The target was a rubrerythrin diiron-binding domain-containing protein from Bacillales.

Target sequence: MHYYAINNRGQQSVLSNQILKAINGEYTAIHCYGEIIQMAPSQKVREVVTEIRQDEIRHFETFSQVYQQLTGTQPQIEKQPSCPHSYVDAIKAAFIDEQETVDFYYDIASGTSDSTIQSAFKRAAADEQNHAVWFLYFLMGHQ

Starting minibinder: QELSVEEMKEAIREFARLAAAGLRGSPEMAELWAIFERNPDTLPEAAQSMPPEELRPFNRAMRDYLKQ

Co-folded model of the target and the binder:
């Protein structure tokens, strides 16, 4: 084990763990938002959530590439939590999760000096903020 | 009575202010919550037009309120 491998492992343990958590969160969102689309009470909800889900797929792909470059390994996807079974519960959970994710992604971006990682997480945080507004809209009774 | 978009923006700011002040269980926050529920089109419309600096603390307050 050489000096540079030890330094990489130290950085990887903090940042790579955050990115891995983000990847798993995106994977969960891709699945659960697919279920929202199946339950959608209107074409408007279906169209908007479909576009939101496409953003999550792009985030998943981007973060997976960043993780591979940082660690040299594929991200492991953990056992996923179950998705809410009713539309209203799903929209409520989605809103809560999106807003928590905004804060999390800005924290990742502010915790690194790598401009590529910063840019990726700042852009994703802005997307998640926009998603949160749409889920709040749907939650407040616009089905 | 339905609120205008501008009146709803003020309600949004007040909800966030009360949450930041630690008054989440207060009657005032419950009244604002009821206003949001009665105005399902105006709340999202107002929120979508607000700057991120105001929207983010409001969304946090809503998230925290929904979790209790």
């Amino acid at each position: 084990m050489h000096y540079y491998a030890i330094n990489n492992r130290g950085q990887q343990s903090v940042l790579s763990n955050q990115i891995l958590k983000a990847i798993n969160g995106e994977y969960t969102a891709i699945h659960c938002y697919g279920e929202i689309i199946q339950m959608a009470p209107s074409q408007k909800v279906r169209e908007v959530v479909t576009e939101i889900r496409q953003d999550e797929i792009r985030h998943f792909e981007t973060f997976s590439q960043v993780y591979q470059q940082l660690t040299g390994t594929q991200p492991q996807i953990e056992k996923q939590p179950s998705c809410p079974h009713s539309y209203v519960d799903a929209i409520k959970a989605a809103f809560i999760d999106e807003q928590e994710t905004v804060d999390f992604y800005y924290d990742i971006a502010s915790g690194t000096s790598d401009s590529t990682i910063q840019s990726a997480f700042k852009r994703a945080a802005a997307d998640e903020q926009n998603h949160a507004v749409w889920f709040l809209y749907f939650l407040m009774g616009h089905q | 009575q339905e609120l205008s978009v501008e009146e709803m923006k003020e309600a949004i700011r007040e909800f966030a202010r009360l949450a930041a002040a630690g008054l989440r269980g207060s009657p005032e926050m419950a009244e604002l919550w009821a206003i949001f529920e009665r105005n399902p089109d105006t709340l999202p419309e107002a929120a979508q037009s607000m700057p991120p600096e105001e929207l983010r603390p409001f969304n946090r307050a809503m998230r925290d309120y929904l979790k209790q």

Nothing here was measured: all structures and effects on binding were predicted by a model.

## Variant 1: R56L+R63L

On this prediction, R56L+R63L made binding weaker. Both arginines, on the binder's helix 4, had formed salt bridges with target D103, with R56 also lying against target Y106 and R63 against I96 and E100. The variant could not be placed reliably on the target, so blaming the lost charges was only an inference. The starting design remained the template.

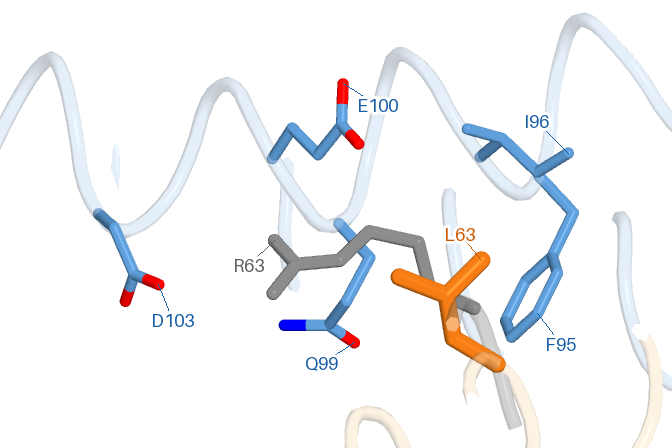
R63L near target I96, E100 and D103, with the old side chain gray, the new one orange and target residues blue. Only one of the repeated predictions is pictured each time, with dashes for its possible hydrogen bonds; only those that persist from model to model count as bonds in the text.

## Variant 2: P44L

Once the binder acquired P44L, the modelled complex was far more stable. Proline on helix 3 had touched only target Y137, whereas leucine reached W134 too, probably covering that aromatic patch better. Binder P40 and F58 also gained contacts with target G141 and L136, respectively. This became the template.

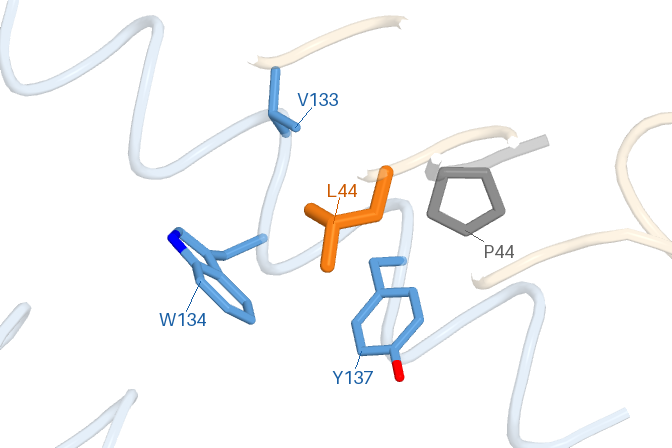
P44L beside target V133, W134 and Y137.

## Variant 3: L55D+R56A

Introducing L55D+R56A into helix 4 sharply lowered predicted affinity. Leucine had rested against target Q129 and V133; aspartate only hydrogen-bonded to Q129. Arginine had covered target V102 and Y106 and paired with D103; alanine merely grazed Q99 and Q129. Lost packing and added negative charge near an acidic surface could both have hurt, but neither substitution was tested alone.

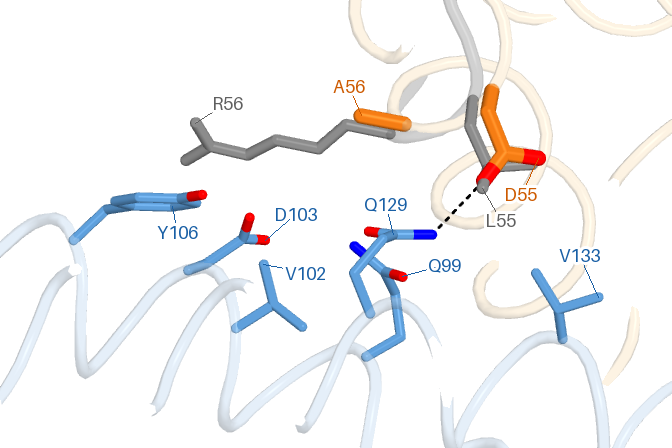
L55D+R56A with target D103, Y106, Q129 and V133.

## Variant 4: P40I+N59Y

P40I+N59Y made predicted binding weaker. On helix 3, isoleucine kept proline's contacts with target Y137 and M140 but lost G141. On helix 4, tyrosine reached target Q129, V133 and L136, giving up F95 and a hydrogen bond to Q99. Binder D41, L44 and A47 lost interactions too, so the bulky ring or the proline replacement may have shifted helix 3.

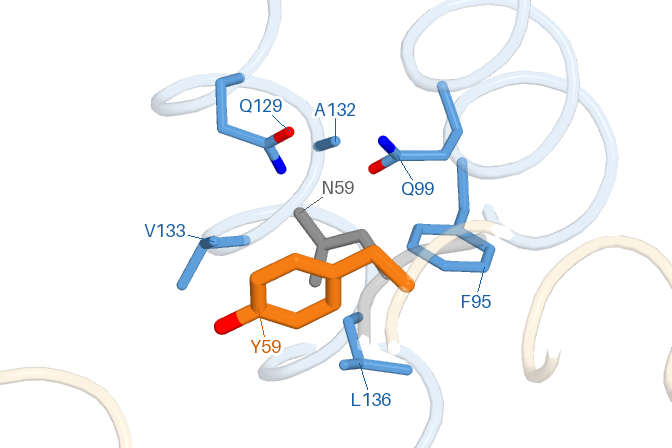
N59Y among target F95, Q99, Q129, V133 and L136.

## Variant 5: E2D+E6D

With E2D+E6D in the binder, the computed complex was about as stable as before. Position 2 in the N-terminal loop and position 6 on helix 1 had no lasting target contact before or after, so shortening them while keeping their charge presumably changed little.

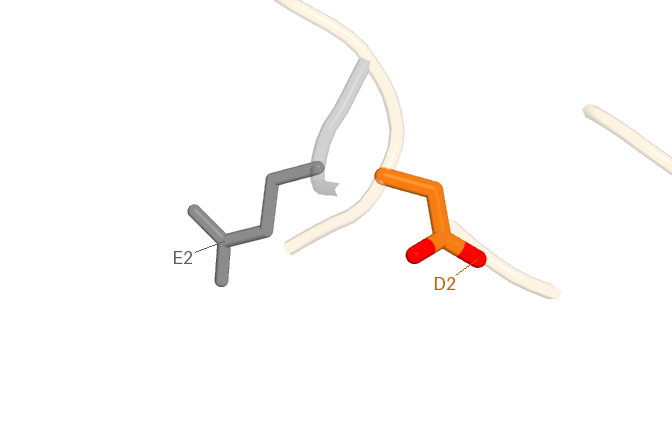
E2D, with no target residue close enough to draw.

## Variant 6: R63E

Introducing R63E lowered the binder's predicted affinity. Glutamate still lay against target I96 and E100, but lost the Q99 contact and D103 salt bridge and put a negative charge beside E100. Repulsion from this acidic patch was the likely problem.

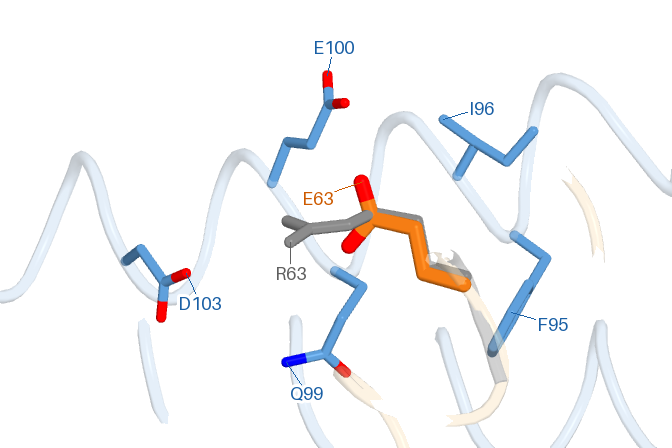
R63E facing target I96, Q99, E100 and D103.

## Variant 7: L43Y

On this prediction, L43Y made little difference to binding. Leucine on helix 3 had touched target L136, and tyrosine added V133, Y137 and M140. Other contacts came and went, including the loss of binder N59's hydrogen bond to target Q99, so gains and losses may have cancelled. The template still carried only P44L.

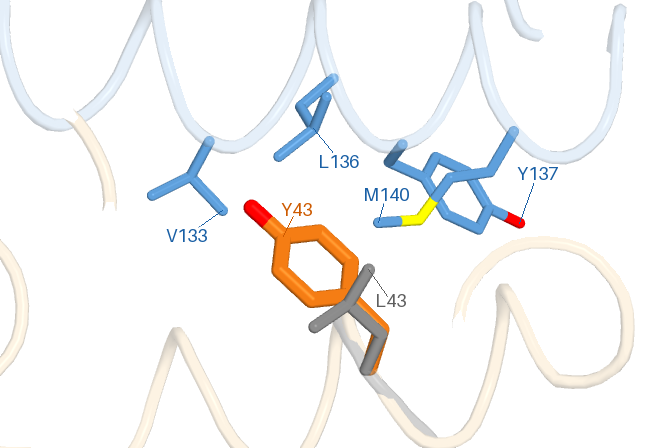
L43Y with target V133, L136, Y137 and M140.

## Variant 8: R63K+K67R

After the binder acquired R63K+K67R, the modelled complex was about equally stable. Lysine at 63 kept the packing against target I96, Q99 and E100 but not the D103 salt bridge. A turn further along helix 4, arginine reproduced lysine's contact with I96 and salt bridge to E100. The bridge from position 63 therefore looked dispensable.

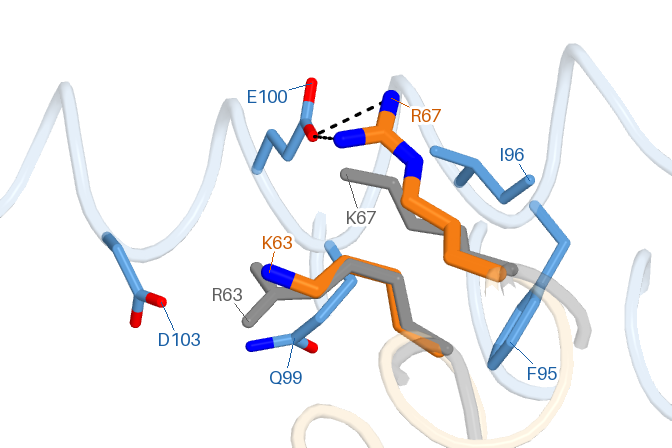
R63K+K67R opposite target I96, E100 and D103.

## Variant 9: Q48F+M62A

Introducing Q48F+M62A raised predicted affinity. Glutamine on helix 3 had only brushed target N130, V133 and W134, while phenylalanine settled against them. On helix 4, alanine kept methionine's contact with target F95 but lost L136. A ring plausibly suited the largely nonpolar patch at W134, though the pairing left each substitution's share unknown. Both entered the template.

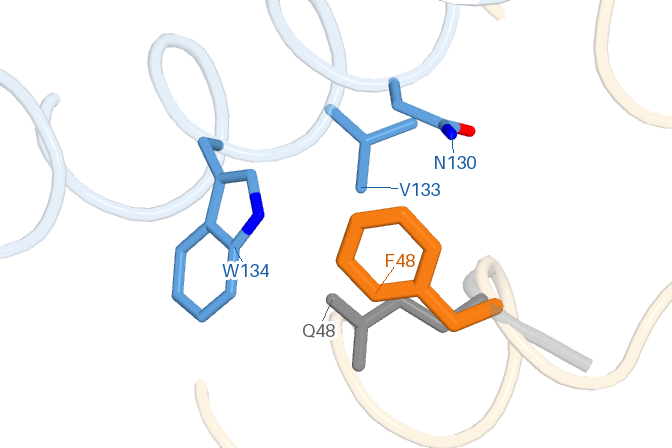
Q48F beside target N130, V133 and W134.

## Variant 10: R60Y

R60Y left predicted binding essentially no different. On helix 4, arginine's salt bridge to target D103 gave way to tyrosine packing and hydrogen bonds with Q99 and D103. Binder R63 lost its own D103 bridge as well. The new interactions may have offset the lost ionic ones, and the template kept R60.

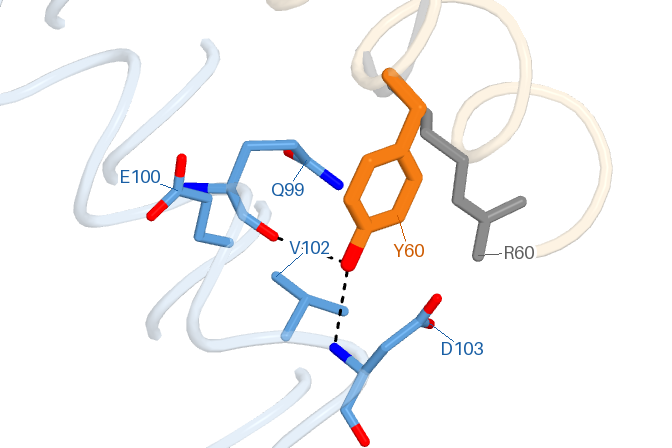
R60Y near target Q99, E100, V102 and D103.

## Variant 11: R24L+N59L

With R24L+N59L added, the computed complex was more stable. Binder loop position 24 had no persistent target contact with either residue. At 59, asparagine had touched only target Q99 in this template, whereas leucine fitted against F95, Q129 and V133. Nearby, binder R56 traded its salt bridge with target D103 for hydrogen bonds to Y106 and Q129.

Better hydrophobic filling at 59 seemed the likelier explanation, with leucine perhaps fitting where tyrosine had been too large, but neither was tested alone. Both R24L and N59L joined the template.

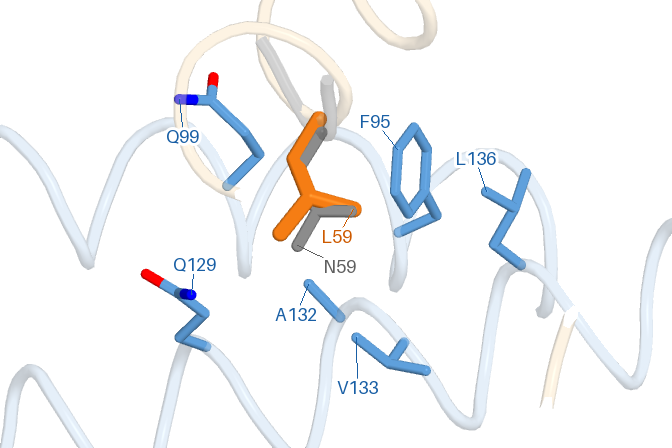
N59L among target F95, Q99, Q129 and V133.

## Variant 12: R63N

Introducing R63N kept predicted affinity about level. Asparagine lost the salt bridge to target D103, but still touched I96 and hydrogen-bonded to Q99 and now E100. Taken with the lysine and glutamate variants, this suggested that avoiding a negative charge here mattered more than supplying a positive one. The template kept R63.

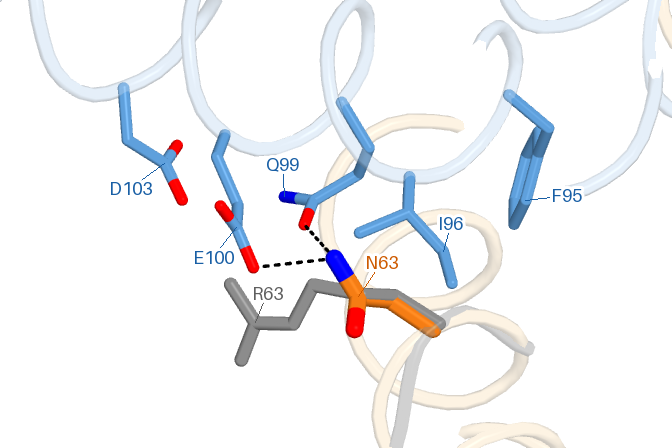
R63N facing target I96, Q99, E100 and D103.

## Variant 13: W33F+E37Q

On this prediction, W33F+E37Q left binding much the same. Both helix 2 positions leaned on target M140 before and after, and Q37 added a backbone hydrogen bond with target Q143. This edge of the interface apparently needed neither tryptophan's larger ring nor glutamate's charge. Neither substitution was retained.

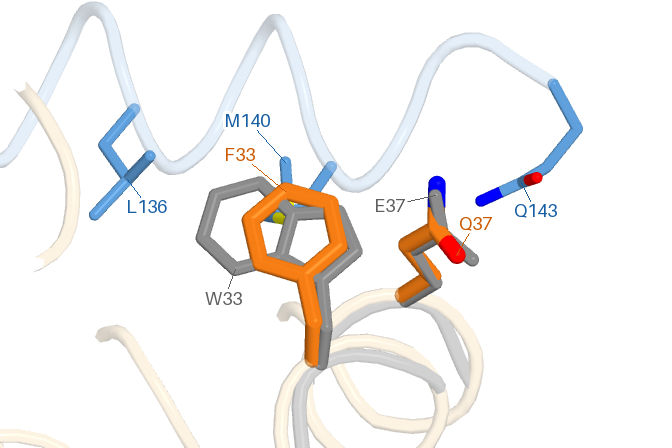
W33F+E37Q around target L136, M140 and Q143.

## Variant 14: F48Y+P52A

When the binder acquired F48Y+P52A, the modelled complex stayed about as stable. Tyrosine remained against target W134 and hydrogen-bonded to it, perhaps making up for lost packing with N130 and V133. On helix 4, position 52 kept its hydrogen bond to target Q129, understandably for a backbone interaction. The template was unchanged.

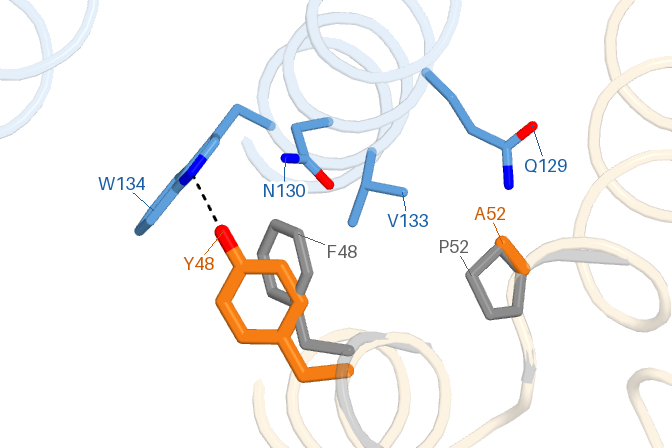
F48Y+P52A with target Q129, N130, V133 and W134.

## Variant 15: L44Q

Introducing L44Q roughly preserved predicted affinity. Glutamine spanned target W134 and Y137 just as leucine had, despite its polar tip. The earlier gain at this position thus probably owed more to reach, or to removing proline, than to hydrophobicity alone. Leucine stayed.

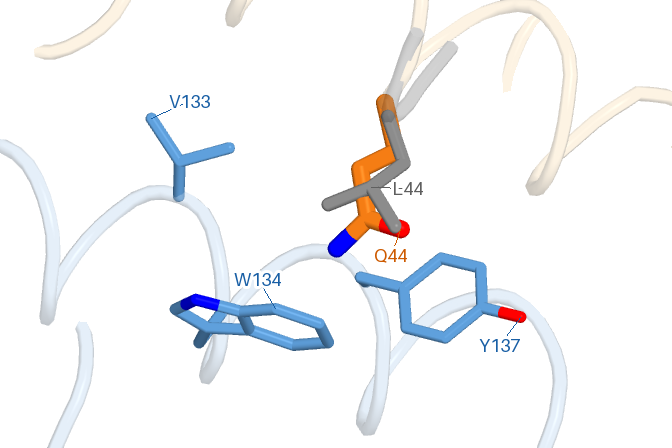
L44Q beside target V133, W134 and Y137.

## Variant 16: F48M+R56H

F48M+R56H made no clear difference to predicted binding. Methionine held target V133 and W134 but lost N130. Histidine replaced arginine's interactions with target Y106 and Q129 by a hydrogen bond to D103, while binder L55 gained contact with target Q129 and V133. A flexible hydrophobe and a smaller polar residue seemed adequate together, but were not carried forward.

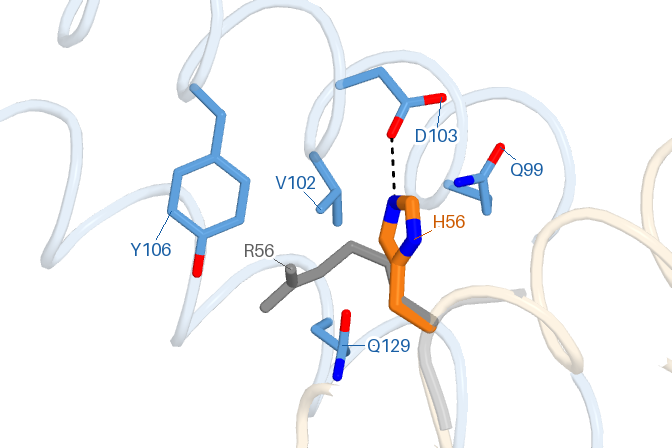
R56H near target D103, Y106 and Q129.

## Variant 17: W33F+L44H

With W33F+L44H in the binder, the computed complex was about as stable as the template's. Phenylalanine took over tryptophan's contact with target M140, and histidine covered W134 and Y137 as leucine had. This again suggested that position 44 accepted varied side chains able to reach both rings. The pair was not kept.

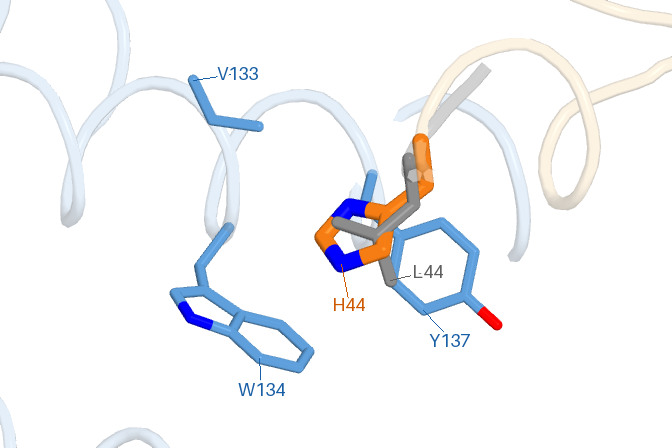
L44H beside target V133, W134 and Y137.

## The final design and what the predictions favored

The best design was variant 11, carrying R24L+P44L+Q48F+N59L+M62A. It was predicted to bind far better than the start, with a confidently modelled interface.

Final sequence: QELSVEEMKEAIREFARLAAAGLLGSPEMAELWAIFERNPDTLLEAAFSMPPEELRPFLRAARDYLKQ

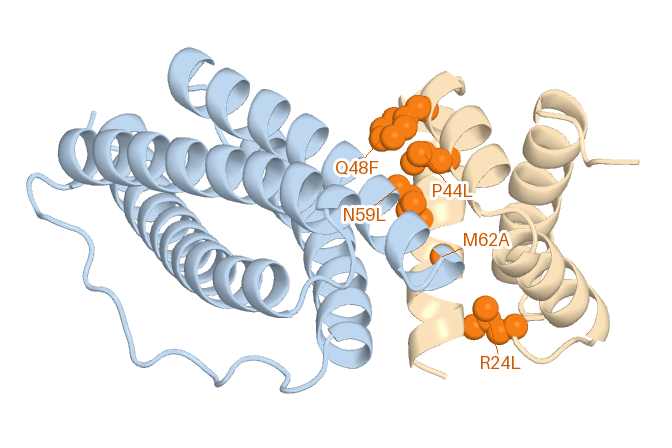
The final complex, with the target pale blue, the binder pale orange and side chains that differ from the start as orange spheres.

The predictions favored broad coverage of the target's nonpolar surface by binder helices 3 and 4. Position 44 did best reaching both target W134 and Y137, with leucine, glutamine or histidine. Position 48 appeared to suit an aromatic residue or methionine against target W134, and position 59 a medium hydrophobe such as leucine against target F95 and V133, though both inferences came from paired substitutions. Binder F58, A62 and L66 extended the cover over target F95, L136 and L139, while helix 2 and P40 surrounded target M140.

Opposite target Q99, E100 and D103, the predictions favored basic or neutral hydrogen-bonding residues at binder positions 56, 60 and 63, with lysine or arginine at 67. They argued against proline at 44, an acid at 63, leucines at both 56 and 63, and the pairs L55D+R56A and P40I+N59Y. Extra contact alone, as with tyrosine at 43, brought no clear predicted gain.